Side-chain replacements in an antibody Fv against a TetR/AcrR family regulator

The target is a bacterial TetR/AcrR family transcriptional regulator C-terminal domain-containing protein.

Target sequence, possibly a single domain: SGDDWCRRARHRCADLHAAVTAYPDGADLVMSMWAFGMGAQAPFVELRDLLIEAGLSAEVAPTAARALLHFVYGHAYDEQSHEHAARSGITPGERAPTDFDTGLDIVLTGISTLPGLAGG

Starting VH and VL, each numbered sequentially: VH: QVQLVESGGGVVQPGRSLRLSCAASGFTFSNYGMHWVRQAPGKGLEWVALIKKDADLKYYSDSVKGRFTISRDNSKNTLYLQLKSLRPDDTAVYYCVGERYLGSSYLLEHWGQGTLVTVSS VL: DIQMTQSPSSLSASIGDRVTITCRASRHIFFLVNWYQHKPGRAPKLLIYEADYLQAGVPSRFSGSGSGTDFTFTISSLQPEDFATYYCQQLFLSPSAFGGGTKVDIK

Computed backbone of the complex, before any changes:
Amino acid sequence: SGDDWCRRARHRCADLHAAVTAYPDGADLVMSMWAFGMGAQAPFVELRDLLIEAGLSAEVAPTAARALLHFVYGHAYDEQSHEHAARSGITPGERAPTDFDTGLDIVLTGISTLPGLAGG
Amino acid sequence: QVQLVESGGGVVQPGRSLRLSCAASGFTFSNYGMHWVRQAPGKGLEWVALIKKDADLKYYSDSVKGRFTISRDNSKNTLYLQLKSLRPDDTAVYYCVGERYLGSSYLLEHWGQGTLVTVSS
Amino acid sequence: DIQMTQSPSSLSASIGDRVTITCRASRHIFFLVNWYQHKPGRAPKLLIYEADYLQAGVPSRFSGSGSGTDFTFTISSLQPEDFATYYCQQLFLSPSAFGGGTKVDIK
């Protein structure tokens, strides 16, 4: 269907989030490996390619895939940083709670409006 | 075997309060989002509230916002719904529902038997 | 808030009939619709998730389709145990919403 790309992207992002947060400092490790250019390319390539397959231009698809990954990793990092502070006896600064699934769907909704995917 | 058992329903006068409880077993309660869903006599299902596994993330239908409070105690595997300022149109069977995450979606798969709240003048 | 408009509100059918129920969302919700069966005195039962995936243990005569705003639920050959009320539910954004229900009665 016109929304199959969204189901696939959503599934991949949810799985990635679960995999990264399965370890206490998994998000920090992934973010550090990115900073040094050492991270695996598979999640980026998979998301980019499914967006192109769904009709998004090759010029825009890499940026859309990065938007998804930045959200996933950034959210996981924020979650784990809050937990780490609590474990260490540091009172975390007050911040509004964030809903991973709502955030992911906001990003996906934005992507769905781009030329090639619009209306689908 | 997954079980959800609601309690705390009863007959109350308008303006009064009740607290509903839902005892959960057979799954890792702290990993699940939890919902309350109600059905008024002769009416369809109405979604009422959700608390995510992060207990600070709470959502309410407009019909109950400001009057009902959802909460959870993961150490007791128990979900709560505090009903305040009750009205006759809050009369319903209230269901406790477990939200299972599968792939990329949420399934309201596990339902309790319901507890009846009757608000009578 | 996202409204789910379900139709028809009731229908009468005979064993063996094909039954079709529809839901329309007030905005695009992609594929995020579940379908439930509810019989008096029992808890609702999930049948279909993500618009078209069959829940484990649910007979293959039940199916779902659609995406975006228009969703369809079908019973291909109605059985005696299928007389019940059926509901759609959107799970795209909170607050969630159920459709108004479709009561399927014996003719």

Every structure and binding effect described here is a computational prediction, not a measurement.

The first variant combines VH Asp56Pro with VL Leu32Ala, and predicted affinity decreases sharply. In the starting design, VH Asp56 in CDR-H2 rests against the target's loop residue Pro97, and VL Leu32 in CDR-L1 against its Arg10. Proline may distort the CDR and alanine has less reach, but the variant cannot be placed reliably enough to check either idea. The starting sequence remains the working design.

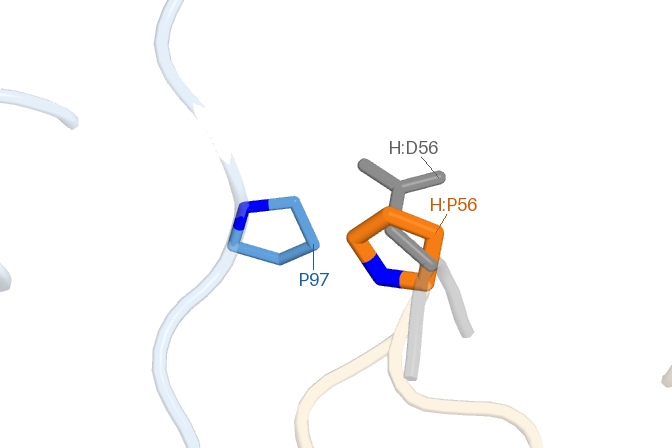
VH Asp56Pro near target Pro97, overlaid on the earlier pose, with the old side chain gray, the new one orange and the target blue. Dashes in these pictures mark polar contacts in a single prediction; some don't hold up in repeat predictions, and the text doesn't count them.

VL Phe30Leu with VL Glu50Gln gives a poorer predicted binder. VL Phe30 lies against target Asp3, Cys6 and Ser112, while VL Glu50 in CDR-L2 makes a salt bridge and a backbone hydrogen bond with target Arg7. The new contacts are uncertain. Both replacements look conservative, yet one removes a flat ring and the other a charge, and either could matter.

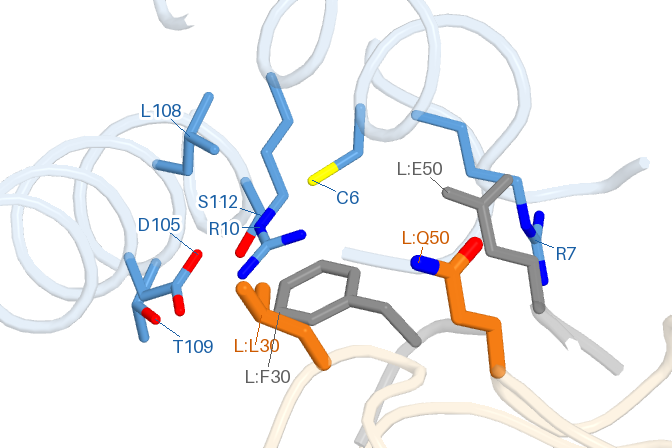
VL Phe30Leu and Glu50Gln with target Cys6, Arg7, Arg10 and nearby residues.

Pairing VL Phe31Asp with VL Glu50Tyr is predicted to be strongly deleterious. VL Phe31 in CDR-L1 covers target Cys6 and Arg7, which a small, charged aspartate probably does poorly, and tyrosine cannot keep the salt bridge to Arg7. No dependable pose emerges to test this.

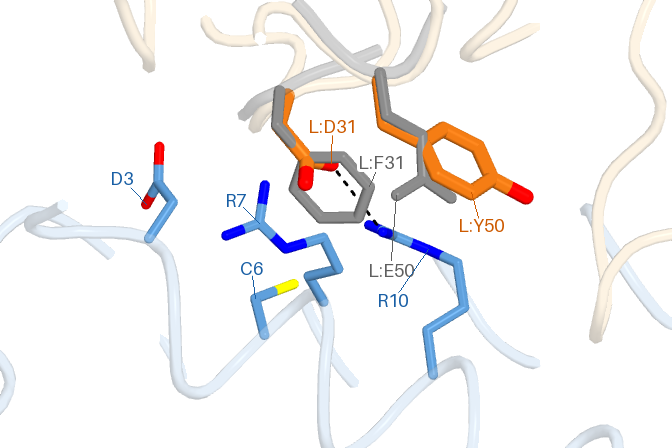
VL Phe31Asp and Glu50Tyr with target Asp3, Cys6, Arg7 and Arg10.

With VH Tyr59Asp and VH Ser105Leu, predicted affinity decreases greatly. VH Tyr59 in CDR-H2 hydrogen-bonds to target Asp99, so aspartate would put a like charge in place of a donor. VH Ser105 in CDR-H3 only grazes target Arg10, and leucine might crowd that spot. Both explanations are guesses, since the binding mode is unresolved.

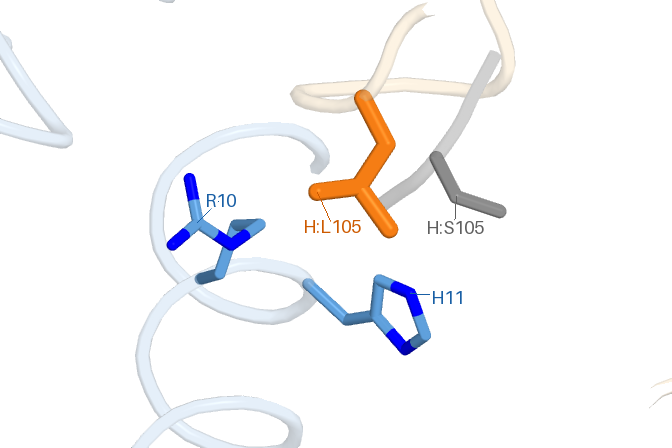
VH Ser105Leu beside target Arg10 and His11.

VH Gly103Lys plus VL Phe30Gly makes a much poorer predicted binder, with no trustworthy pose. VH Gly103 in CDR-H3 has only faint contact with target His11, Ala14 and Asp15. Deleting the VL Phe30 ring sacrifices far more packing and is the likelier cause, though the pair cannot be separated.

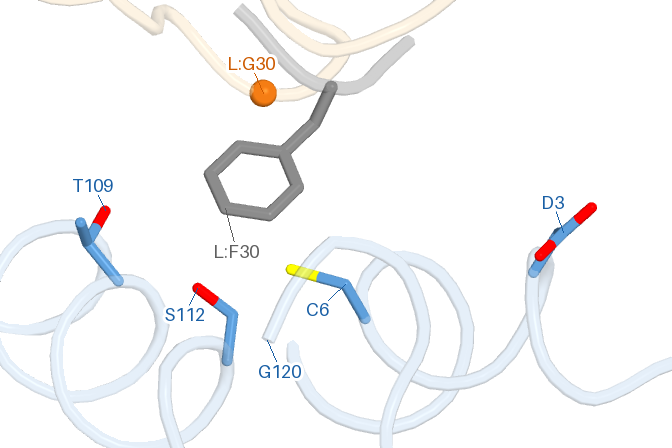
VL Phe30Gly with target Asp3, Cys6, Thr109, Ser112 and Gly120.

VH Tyr101Ile together with VL Asp52Tyr is predicted to be highly deleterious. VH Tyr101 in CDR-H3 brushes target Ala14 and Asp101, and VL Asp52 in CDR-L2 forms a second salt bridge to target Arg7. That bridge must go, but a poor fit of either new side chain could equally be responsible, and their positions are uncertain. None of the replacements so far is kept.

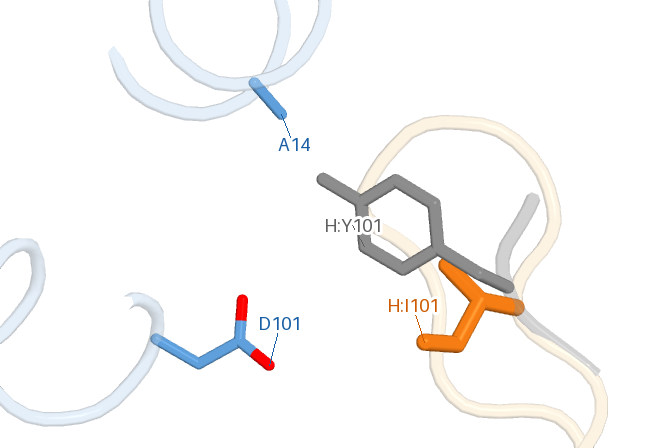
VH Tyr101Ile near target Ala14 and Asp101.

For VH Asn31Lys with VH Arg100Ile, predicted affinity increases. Neither position, in CDR-H1 and CDR-H3 respectively, touches the target consistently before or after, so direct contacts do not explain the gain. Elsewhere, VH Ser105 gains a hydrogen bond to target Arg10, VL Phe30 reaches target Thr109, and VL Leu93 settles against target Thr102. The loops may be seated a little differently. Both replacements enter the working design.

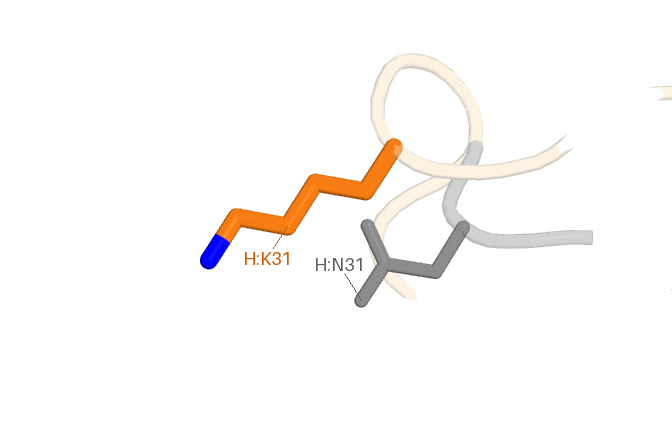
VH Asn31Lys, with no target residue close enough to draw.

The combination of VH Tyr101Lys and VH Gly103Lys is predicted to be beneficial. VH Lys101 only skims target Ala14, as the tyrosine did, but VH Lys103 now packs against target His11, using a long side chain where glycine had none. Added positive charge may also suit the nearby target aspartates. This casts further suspicion on VL Phe30Gly in the earlier pairing, although the background differs. Both lysines are carried forward.

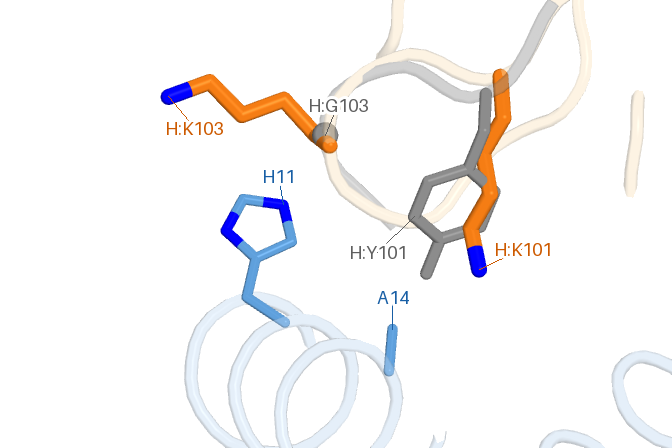
VH Gly103Lys and Tyr101Lys with target His11 and Ala14.

VH Lys103Tyr with VL Leu93Gly yields a poorer predicted binder. The tyrosine still lies against target His11, while the glycine in CDR-L3 trades packing on target Thr102 for a backbone hydrogen bond to target Asp105. VL Tyr53 and VL Ser67 also gain hydrogen bonds, to target Arg7 and Asp3. These apparently do not repay the lost leucine packing, the lost charge, or both, and the working design stands.

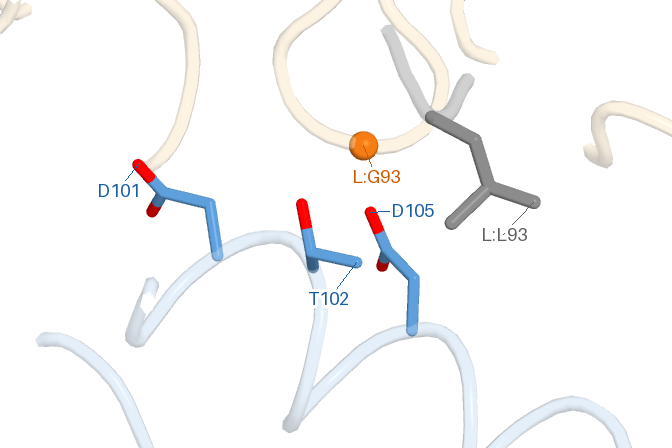
VL Leu93Gly with target Asp101, Thr102 and Asp105.

Making VH Asp56Leu and VH Leu57Gln together is predicted to be neutral. Both new CDR-H2 side chains still meet target Pro97. The glutamine gives up the old contacts with target Thr98 and Asp99, while VH Lys52 moves against Asp99. This edge seems tolerant, and aspartate is evidently not essential at VH 56. Neither replacement is adopted.

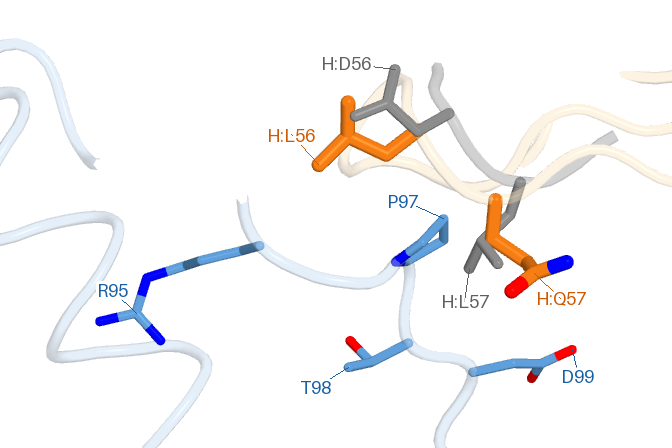
VH Leu57Gln and Asp56Leu with target Arg95, Pro97, Thr98 and Asp99.

When VL Phe31Glu accompanies VL Leu93His, predicted affinity decreases steeply. The phenylalanine spans target Cys6, Arg7 and Arg10, whereas glutamate keeps the Arg7 contact and forms a salt bridge to Arg10 but leaves Cys6. The histidine touches target Thr102 as leucine did. Meanwhile, VH Ser104 exchanges its hydrogen bonds to target Arg10 for one to His11, and VL Phe30 loses target Ser112. A salt bridge seems a poor substitute for the ring, though the histidine may share the blame. Both are discarded.

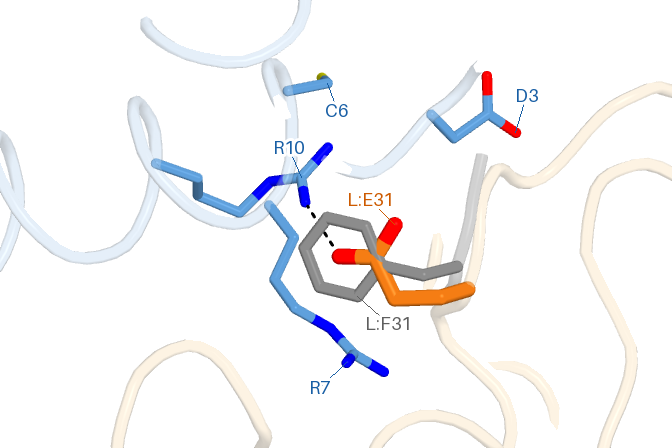
VL Phe31Glu with target Asp3, Cys6, Arg7 and Arg10.

VH Lys52Glu plus VH Tyr106Lys is predicted to be deleterious. VH Lys52 in CDR-H2 pairs with target Asp101, and glutamate instead puts a negative charge near target Asp99. In CDR-H3, VH Lys106 bridges to both aspartates, where tyrosine only packed against Asp101. Repulsion probably outweighs that benefit, and VH Leu57 also loses target Thr98. The working design is unchanged.

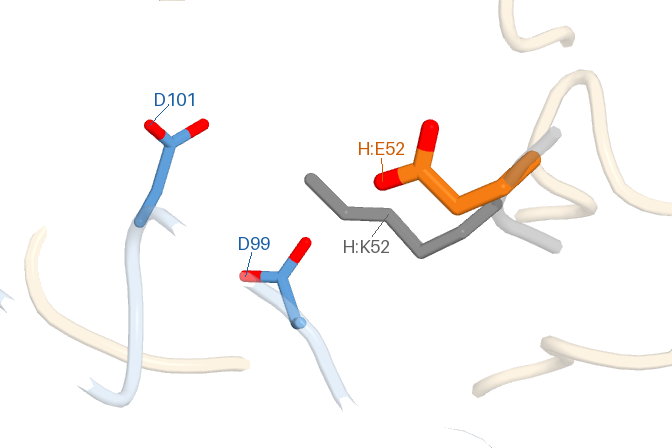
VH Lys52Glu beside target Asp99 and Asp101.

VL Asp52Val with VL Phe92Tyr leaves predicted affinity about the same. Valine hardly reaches target Arg7, so that salt bridge disappears. The CDR-L3 tyrosine preserves the ring's contact with target Asp105 and adds a hydrogen bond to target Thr109. The effects may cancel or both be small. Either way, losing this bridge seems insufficient to explain the earlier drop with VL Asp52Tyr. The pair is not kept.

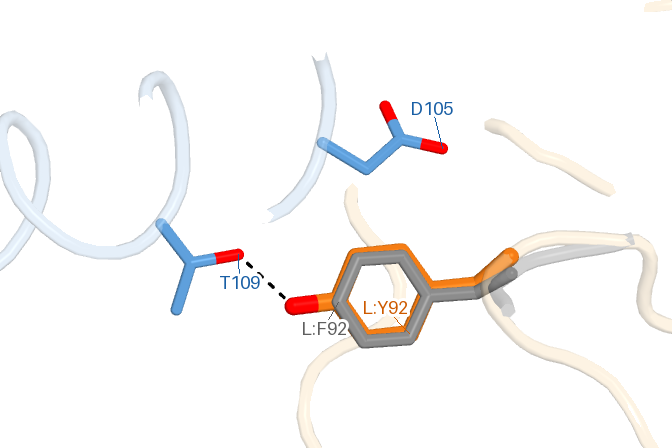
VL Phe92Tyr with target Asp105 and Thr109.

VH Lys101Arg with VL Gln55His produces a better predicted binder. Where lysine only grazed target Ala14, arginine forms a salt bridge with target Asp101, plausibly helped by its longer reach and broad charged tip. VL Leu93 also gains packing and a backbone hydrogen bond with target Asp105. VL 55, in CDR-L2, makes no lasting contact as either residue, so arginine is the more obvious explanation, though it is not tested alone. Both replacements join the working design.

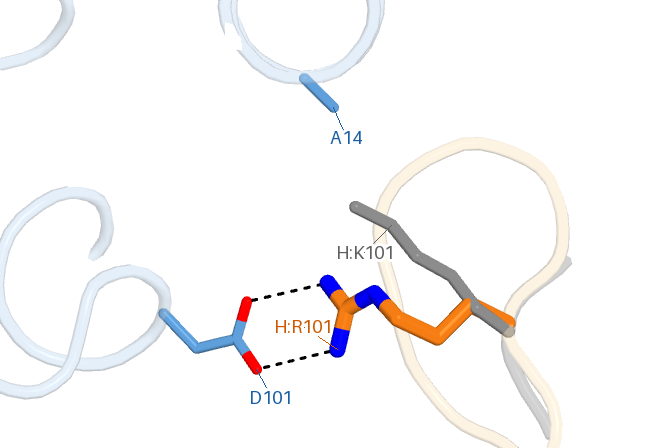
VH Lys101Arg with target Ala14 and Asp101.

That last variant is the best overall and a far better predicted binder than the start, with moderate confidence in its modelled interface. It carries VH Asn31Lys, Arg100Ile, Tyr101Arg and Gly103Lys, plus VL Gln55His.

Final sequence: VH: QVQLVESGGGVVQPGRSLRLSCAASGFTFSKYGMHWVRQAPGKGLEWVALIKKDADLKYYSDSVKGRFTISRDNSKNTLYLQLKSLRPDDTAVYYCVGEIRLKSSYLLEHWGQGTLVTVSS VL: DIQMTQSPSSLSASIGDRVTITCRASRHIFFLVNWYQHKPGRAPKLLIYEADYLHAGVPSRFSGSGSGTDFTFTISSLQPEDFATYYCQQLFLSPSAFGGGTKVDIK

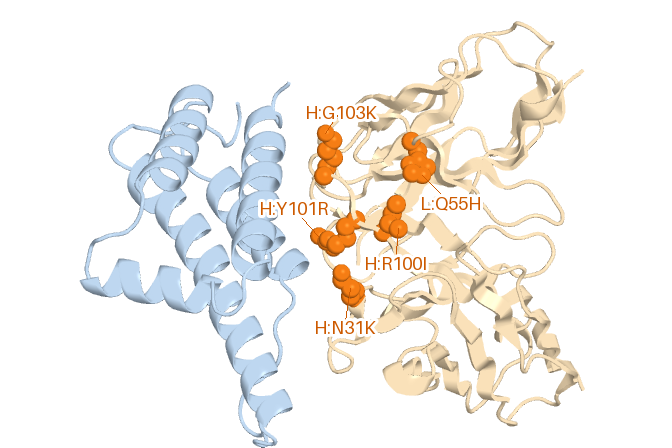
The final complex, with the target pale blue, the binder pale orange and side chains that differ from the start as orange spheres.

Against this target, the predictions favor positive charges and hydrogen-bond donors facing Asp99 and Asp101, supplied by VH Lys52, Arg101 and Tyr59. Along the target helix bearing Cys6, Arg7, Arg10 and His11, they favor aromatic rings at VL 30 and 31, an acid at VL 50, a hydrogen-bonding serine at VH 104 and a long side chain such as lysine at VH 103. Near target Asp105, they favor an aromatic residue at VL 92 and leucine at VL 93. VH 56, VH 57 and VL 52 appear to allow some variation.

The changes to avoid are acids facing the target's Asp99 and Asp101, loss of the CDR-L1 rings even for a salt bridge, and possibly proline at VH 56. Because every replacement comes in a pair, these preferences for individual positions remain inferences.